Minibinder variants against a PssE/Cps14G family glycosyltransferase

The target was a PssE/Cps14G family polysaccharide biosynthesis glycosyltransferase from Lactobacillaceae. Its site ran from the largely hydrophobic face of the C-terminal helix across to neighbouring helices and glycine-containing loops. All structures and binding effects described here came from computer prediction, with no laboratory measurement behind them.

Target sequence: MIFIVLGSQKFQFNRLLKYIDELISENKIMGTVVAQCGHSDYTPQNYKGVPFYNQDEFKRIVSDADIIITHAGTGAIITALKNNKKVIAMPRLKDYAEHVDNHQIQIVKNFVKKNYILEAHDKDSLLKGISNIKNHQFAKFKSNNSAYINTIKDFLINE

Starting binder, 75 residues: MTAYEKLIAILEEAKKNGDKEGFKEVLRKVIEEYEREEKEFEDAGFLDDEAYEKFENLYEELFELALEYIAKFRQ

Computed backbone of the complex, before any changes:
């Protein structure tokens, strides 16, 4: 199952939702697709999309997902990684009125550099990511603050 | 932000006084506070990406400063 997760931002991100619809209609995506669309007003034609799931439903769907496709928001990416999910992130872009600026580009590049996630930027790279993600060897996610806390805890115990 | 400033001031005072056990106690409280707030974001589903990013960045600065202070106790 693929779970598409858009954050609570009030900007439209219909571009991602449309790419997935097109890929399903072209028979390039196999299996179930479910989406939390957020404030995006596009209605998926080939998969279930709702604005927001309640907390219990969201946790259940994340648990059932094999792949999470999301925008490049730090919270959305962290949610997926903490649940041990394989992640493809597509950054929201200012030129498409998806965000006030392009800062999500840097967010996604930082996670890709550490080999925590895959990036998509168009329909073809999104399909390539979905096709390749099963065999991709990701690094184990460790946040900067988690690493700092572990070092500090060692000091607290041993010194 | 106000809580962050209080934590920085407490860490600097502990360092200035050379009170290693007081410094360690402040660090324990800082970690507890971080973990409590991070759980609040987790319970809310991490939906507010901007607020979470600000929270993580503020604590990263604080923990980096704490590590600098730890290094000075080892000298």
């Amino acid at each position: 199952m693929i779970f598409i997760v858009l954050g609570s931002q009030k900007f439209q991100f219909n571009r991602l939702l449309k790419y997935i619809d097109e890929l399903i209609s072209e028979n390039k995506i196999m299996g179930t697709v479910v989406a939390q669309c957020g404030h995006s007003d596009y209605t998926p034609q080939n998969y279930k999309g709702v604005p927001f799931y309640n907390q219990d439903e969201f946790k259940r769907i994340v648990s059932d997902a094999d792949i999470i496709i999301t925008h490049a928001g730090t919270g959305a990416i962290i949610t997926a990684l903490k649940n041990n999910k394989k992640v493809i992130a597509m950054p929201r872009l200012k030129d498409y009125a998806e965000h006030v600026d392009n800062h999500q580009i840097q967010i996604v590049k930082n996670f890709v550099k550490k080999n925590y996630i895959l990036e998509a930027h168009d329909k073809d790279s999104l399909l390539k990511g979905i096709s390749n993600i099963k065999n991709h060897q990701f690094a184990k996610f460790k946040s900067n603050n988690s690493a700092y806390i572990n070092t500090i805890k060692d000091f607290l115990i041993n010194e | 932000m106000t809580a962050y400033e209080k934590l920085i001031a407490i860490l600097e005072e502990a360092k200035k006084n050379g009170d290693k056990e007081g410094f360690k106690e402040v660090l324990r409280k800082v970690i507890e506070e971080y973990e409590r707030e991070e759980k609040e974001f987790e319970d809310a589903g991490f939906l507010d990406d901007e607020a979470y990013e600000k929270f993580e960045n503020l604590y990263e600065e604080l923990f980096e400063l704490a590590l600098e202070y730890i290094a000075k106790f080892r000298q």

Each variant was made from the parent, meaning the best design up to that point. Replaced residues always belonged to the binder, and the partners they touched belonged to the target.

1. The first variant combined Phe23→Trp, Asp48→Phe and Arg74→Gln. Phe23 had rested on target Phe155, Asp48 had grazed Ser8, and Arg74 had formed a salt bridge with Glu159. Computed binding went down sharply, and the starting design remained the parent. The complex could not be modelled reliably, so losing the charge pair was only one possible cause.

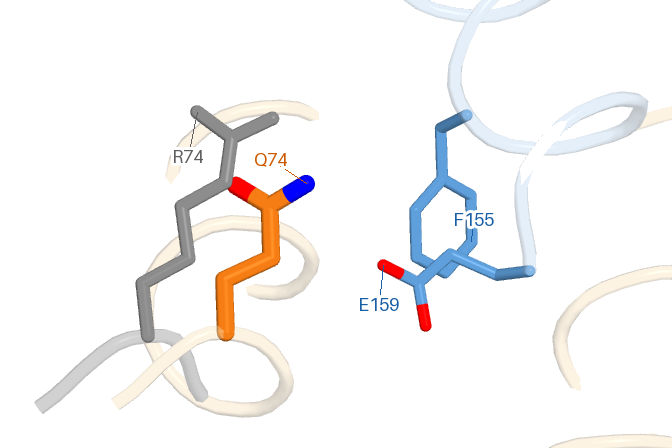
Arg74→Gln near target Phe155 and Glu159, with the old side chain in gray, the new one in orange and target residues in blue. Each close-up shows one of several predicted models, with close polar atoms joined by dashes; the text follows the consensus of the predictions, so the two can differ.

2. Lys24→Ile came with Ala66→Trp. Lys24 had lain against target Phe155 and Leu156, hydrogen bonding to the latter's backbone, while Ala66 had brushed Ile152. Computed binding went down. No dependable placement emerged; isoleucine's inability to make that bond, or tryptophan's bulk, may have contributed.

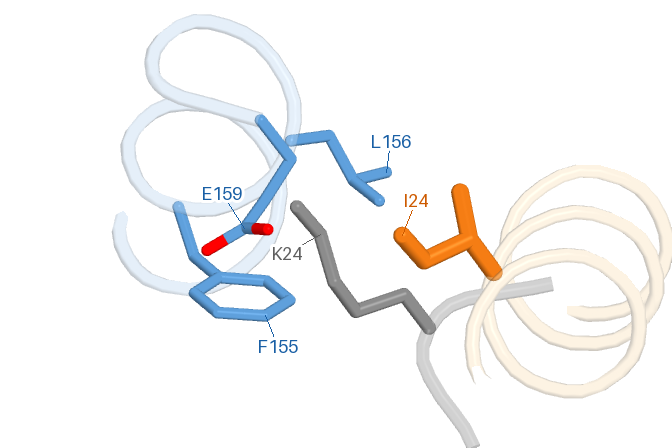
Lys24→Ile beside target Phe155, Leu156 and Glu159.

3. Tyr52→Phe and Glu53→Phe altered binder helix 3, where Tyr52 had contacted target Thr74 and Ile78, and Glu53 had just reached Thr74, His103 and Ile107. The pair sent computed binding down. Binder Phe52 met Gly75 and Ile78, but Phe53 only skimmed Thr74, suggesting that two polar groups had been surrendered for little extra burial.

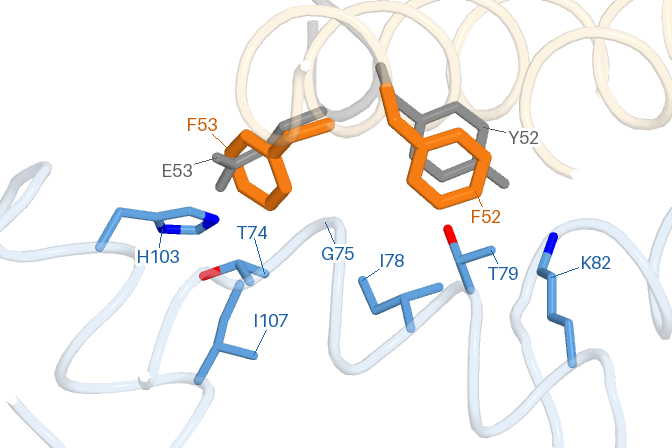
Tyr52→Phe and Glu53→Phe among target residues including Thr74, Gly75 and Ile78.

4. Phe46→Tyr changed a loop residue lying on target Gly75 and Thr79, and Glu56→Leu changed one whose side chain and backbone both hydrogen bonded to Asn145. Computed binding went up, making this the new parent. Tyr46 kept Thr79, Leu56 kept the backbone bond, and binder Leu47 settled against target Gln55 and Phe58. The repacked loop or a less polar position 56 could have been responsible.

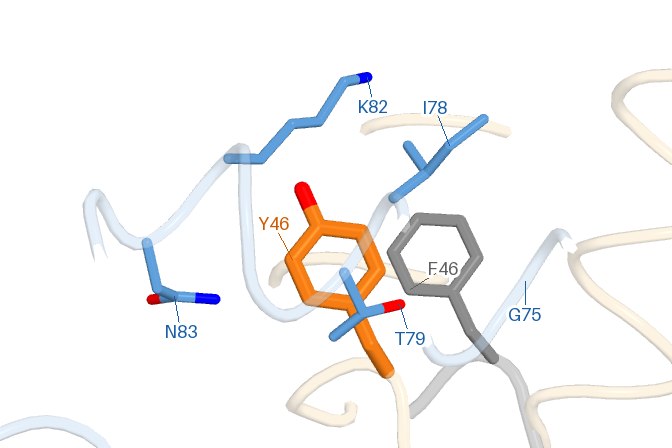
Phe46→Tyr with target Gly75, Thr79 and Lys82.

5. Next came Ala44→Lys, Leu47→Val and Leu67→Pro. Ala44 had lightly touched target Gln55 and Lys59, Leu47 had leaned on Gln55 and Phe58, and Leu67 had sat against Tyr148, Thr151 and Ile152. Computed binding went down. Val47 made backbone bonds to Ser8 and new salt bridges appeared elsewhere, but Pro67 held no lasting contact. Proline probably cost hydrophobic packing and disturbed helix 3.

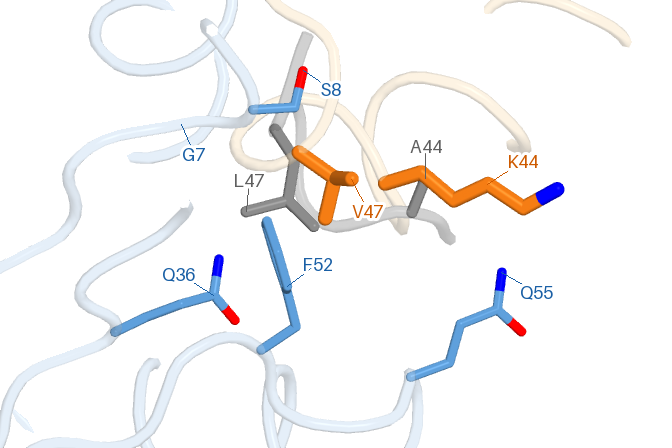
Leu47→Val and Ala44→Lys near target Ser8 and Gln55, with the old binder laid onto the new pose.

6. Lys24→Gly was paired with Glu53→Asp. Lys24 had spanned target Phe155, Leu156 and Glu159, and Glu53 had hydrogen bonded to Thr74. Against the parent, computed binding went down. Asp53 preserved the Thr74 contacts, whereas Gly24 scarcely reached Leu156 and binder Lys20 lost its bond to Glu159. A looser hold on the target's C-terminus seemed the likelier cause.

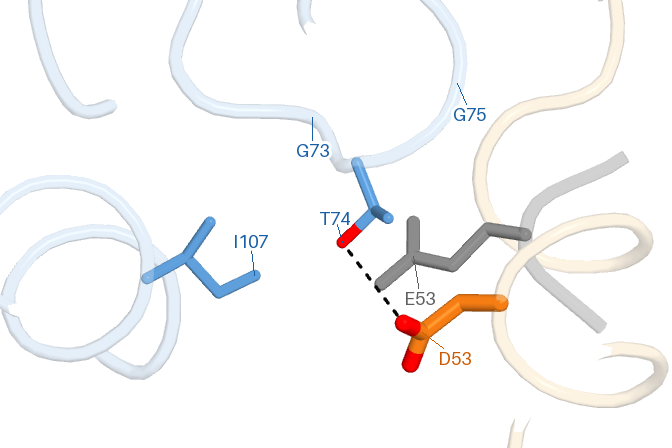
Glu53→Asp beside target Gly73, Thr74 and Gly75.

7. Arg28→Phe and Ala44→Trp replaced, respectively, a contact with target Leu156 and a faint one with Gln55 and Lys59. Computed binding stayed about level, and the parent was kept. Trp44 reached Phe58, Val62, Thr79 and Ala80, but Phe28 hardly met Leu156, and binder Asp43, Tyr46 and Leu47 lost contacts. Gains and losses may have cancelled.

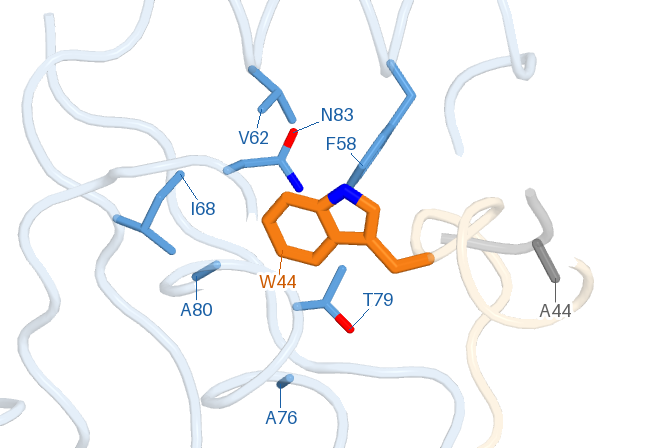
Ala44→Trp among target Phe58, Val62, Thr79 and Ala80, with the old binder laid onto the new pose.

8. This variant carried Ala44→Leu, Leu47→Phe and Asp49→Gln. Ala44 had grazed target Gln55 and Lys59, and Leu47 had covered Gln55 and Phe58. Asp49 had lain over Gly75 and Ala76, hydrogen bonding to His71 and the Ser8 backbone. Computed binding went far down. No trustworthy complex was predicted; three larger side chains so close together may have crowded the site.

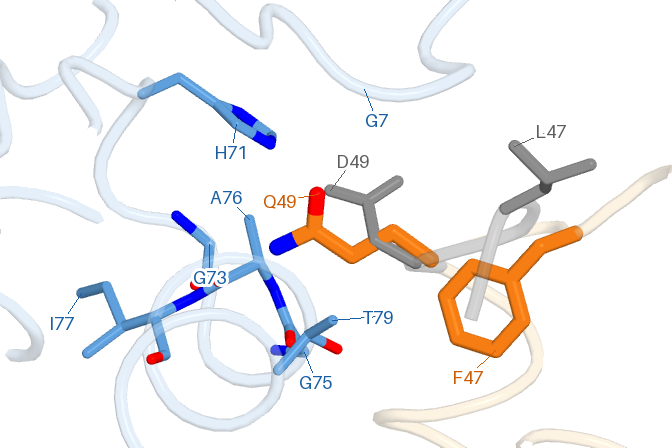
Asp49→Gln and Leu47→Phe near target His71, Gly75 and Ala76, with the variant laid onto the parent's pose.

9. Lys20→Tyr and Leu27→Tyr fell in binder helix 2. Lys20 had touched target Phe155 and bonded to the Glu159 backbone, while Leu27 had nestled among Ile152, Phe155 and Leu156. With both tyrosines, computed binding went down. Tyr20 kept the packing without the bond, and Tyr27 only brushed Ile152 and Leu156. That nonpolar patch apparently suited leucine better than a long, hydroxyl-tipped ring.

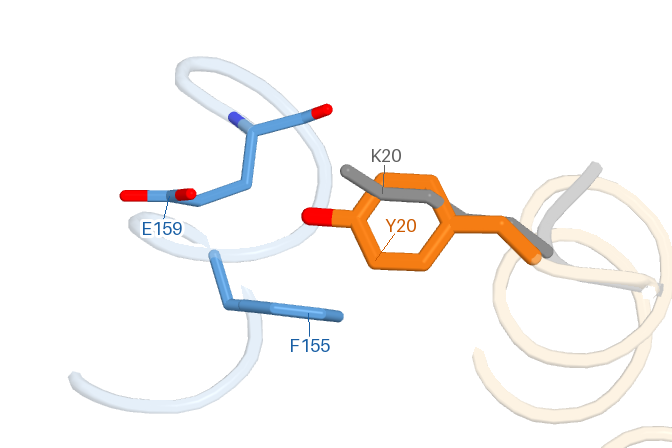
Lys20→Tyr against target Phe155 and Glu159.

10. Leu47→Ala, Tyr59→Gly and Glu64→Lys were made together. Leu47 had rested on target Gln55 and Phe58, Tyr59 had skimmed Asn145, and Glu64 had both touched and hydrogen bonded to Tyr148. Computed binding went up, and all three were carried forward. Ala47 retained Phe58, Gly59 stayed marginal, Lys64 lay against Tyr148, and binder Tyr34 gained a hydrogen bond to Asn145. Less bulk may have let the binder seat better, though no replacement was isolated.

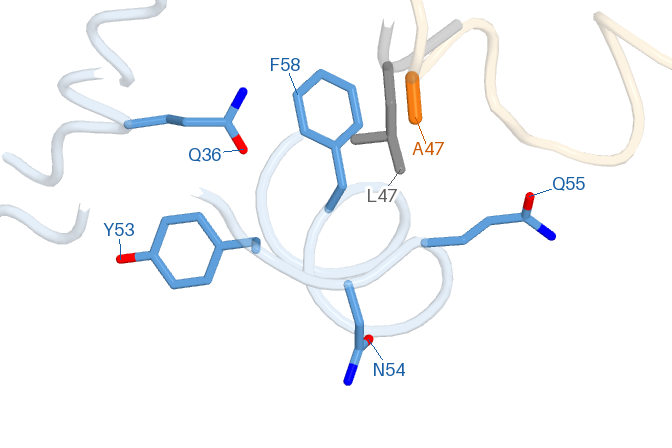
Leu47→Ala near target Gln55 and Phe58.

11. Gly45→Ile, Asp49→Gln and Phe63→Tyr followed. The Gly45 backbone had bonded to target Asn83, Asp49 had covered Gly75 and Ala76, and Phe63 had sat among Asn145, Tyr148, Ile149 and Ile152. Computed binding went down steeply, leaving no reliable structure to inspect. The loop may have needed glycine's flexibility, or a buried hydroxyl at 63 may have been costly. Gln49 had now appeared in two large drops, though never alone.

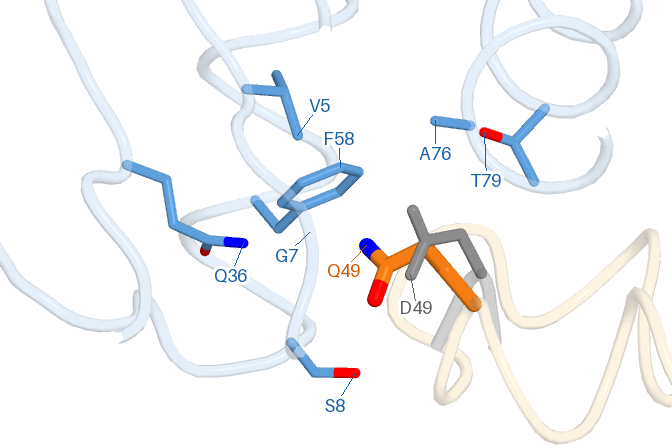
Asp49→Gln near target Val5, Ala76 and Thr79, with the variant laid onto the parent's pose.

12. Glu35→Thr accompanied Gly59→Gln. Glu35 had made a salt bridge with target Lys153, and Gly59 had only just met Asn145. Here computed binding went down. Thr35 found no stable partner, Gln59 remained peripheral, and binder Tyr34 lost its bond to Asn145. The two missing polar interactions offered a plausible explanation.

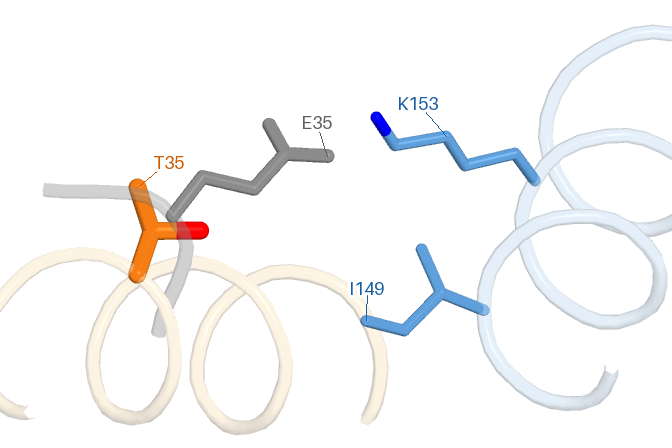
Glu35→Thr with target Ile149 and Lys153.

13. Glu42→Ser changed a residue without persistent target contact, while Leu56→Tyr changed one that touched Ile78 and bonded through its backbone to Asn145. Computed binding went up, and this variant became the parent. Ser42 stayed off the interface. Tyr56 kept the old contacts, extended to Ser143 and Asn145, and hydrogen bonded to the backbone of Asn144 and Asn145. A ring offering both packing and a hydroxyl was the probable benefit, although Ser42 could have contributed.

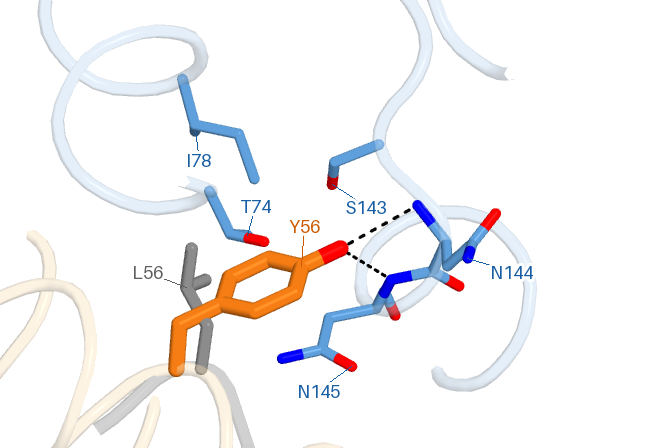
Leu56→Tyr among target Ile78, Ser143, Asn144 and Asn145.

14. Phe23→Arg and Lys24→Arg replaced two neighbours of target Phe155, the second of which also touched Leu156. Computed binding went down. Arg23 made no sustained contact, and Arg24 bonded to the Leu156 backbone but left Phe155. Binder Leu27 and Arg28 lost packing too, so the new bond probably could not repay the uncovering of hydrophobic surface.

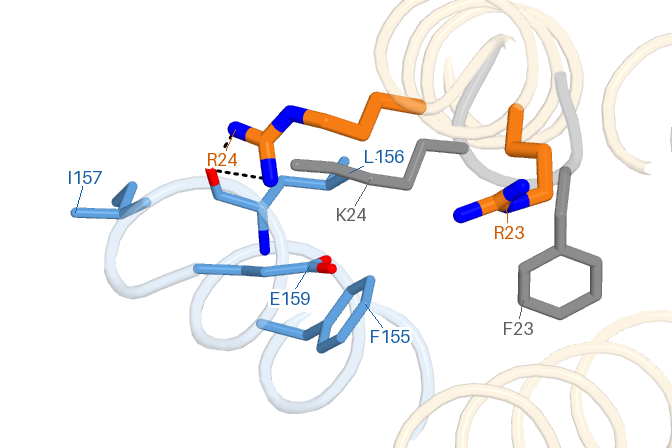
Lys24→Arg and Phe23→Arg near target Phe155, Leu156 and Glu159.

15. Glu35→Gly and Ala47→Leu involved the salt bridge to target Lys153 and the contact with Phe58. Together they took computed binding down. Gly35 lost the bridge, and although Leu47 added Gln55, binder Ala44 came away from that residue. As in variant 12, the missing charge pair was a likely factor, possibly alongside extra bulk at 47.

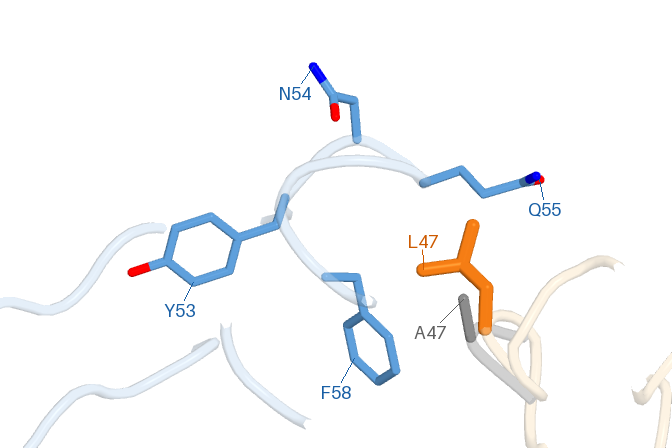
Ala47→Leu beside target Gln55 and Phe58.

16. Glu35→Asp, Glu38→Asp and Phe63→Ile were combined. The glutamates had paired with target Lys153 and Lys82, respectively, and Phe63 had contacted Asn145, Tyr148, Ile149 and Ile152. Computed binding went down by a wide margin. Both salt bridges survived, but Ile63 fell short of Ile152, and binder Arg28, Tyr34 and Gly45 lost contacts. An underfilled hydrophobic patch, or strain from the shorter acids, could have explained it.

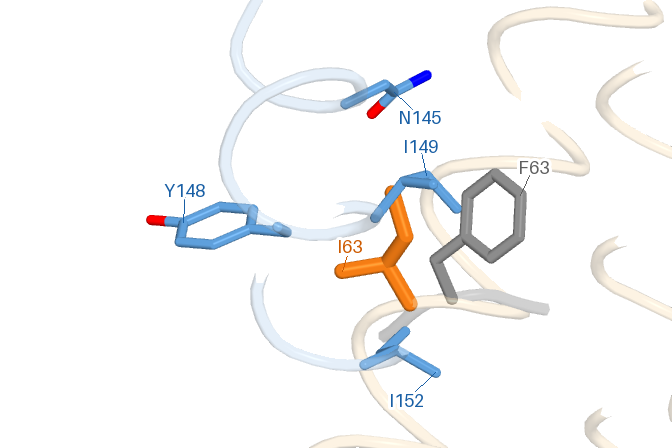
Phe63→Ile among target Asn145, Tyr148, Ile149 and Ile152.

17. Glu60→Asp and Lys64→Gly changed residues one helical turn apart, both lying against target Tyr148. Computed binding went a long way down. Asp60 hydrogen bonded to Asn144 and, through its backbone, Asn145, but left Tyr148, which Gly64 hardly reached. Binder Tyr56 also lost its bond to the Asn145 backbone. The long charged side chains had probably served as packing surfaces for the target's ring.

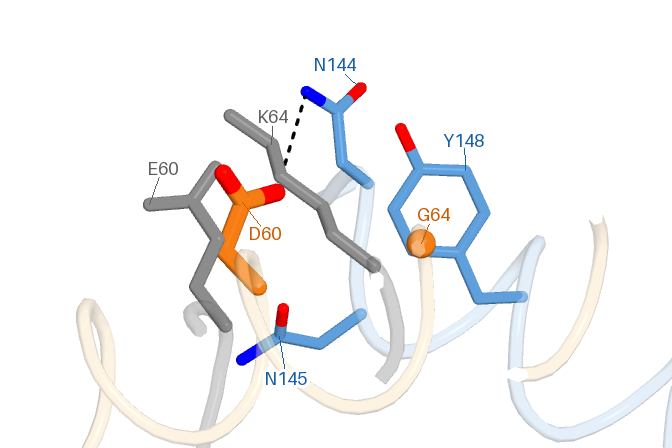
Glu60→Asp and Lys64→Gly with target Asn144, Asn145 and Tyr148.

18. Ala47→Ile was tried with Tyr56→Gln. Ala47 had touched target Phe58, and Tyr56 had linked Ile78 with the stretch from Ser143 to Asn145. Computed binding went down heavily. Gln56 retained only its backbone bond to Asn145, while Ile47 exchanged Phe58 for a backbone bond to Ser8 and nearby contacts rearranged. This fitted an important role for the tyrosine, though the loop change may have shared the blame.

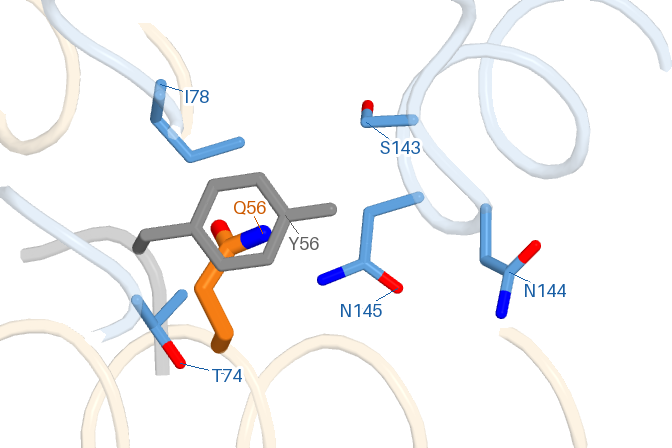
Tyr56→Gln near target Ile78, Ser143, Asn144 and Asn145.

19. Leu11→Phe and Lys15→Leu, at helix 1 positions without regular target contact, were joined by Asp49→Met, where aspartate had lain on Ala76 and Thr79. Computed binding went up, and the replacements were kept. Phe11 and Leu15 stayed off the target, Met49 additionally reached Val5, and binder Glu50 gained Gly7. A flexible nonpolar chain may have suited this recess better than aspartate or glutamine, although helix 1 could have helped indirectly.

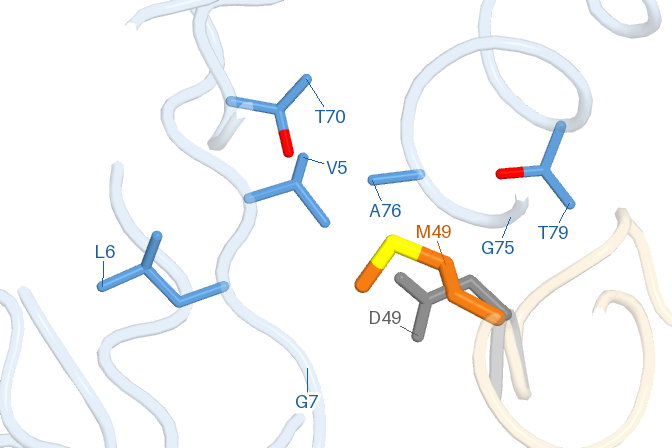
Asp49→Met among target Val5, Ala76 and Thr79.

Variant 19 was the best design overall, with computed binding far above the start and a confidently predicted interface. It carried Leu11→Phe, Lys15→Leu, Glu42→Ser, Phe46→Tyr, Leu47→Ala, Asp49→Met, Glu56→Tyr, Tyr59→Gly and Glu64→Lys.

Final sequence: MTAYEKLIAIFEEALKNGDKEGFKEVLRKVIEEYEREEKEFSDAGYADMEAYEKFYNLGEELFKLALEYIAKFRQ

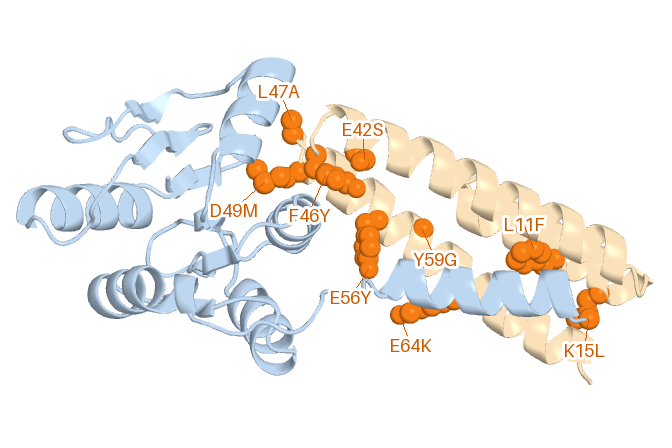
The final complex, with the target in pale blue, the binder in pale orange and side chains differing from the start as orange spheres.

Because every variant held several replacements, preferences at single positions remained inferences. Against the target's C-terminal helix, the predictions favored a hydrophobic binder face of Phe23, Leu27, Phe63 and Leu67, supported by the unvaried Ile31 and Ile70. Around it they favored long charged side chains: Lys20 and Lys24 at the helix end, Glu35 opposite target Lys153, and Glu60 and Lys64 along target Tyr148. Across the rest of the site, they favored tyrosine at binder position 56 to join target Ile78 to the backbone around Asn144, a small residue at 47 facing Phe58, and methionine at 49 reaching Val5. They argued against proline in helix 3, polar groups in the hydrophobic face, shortening the charged side chains around that face, and glutamine at 49 or 56.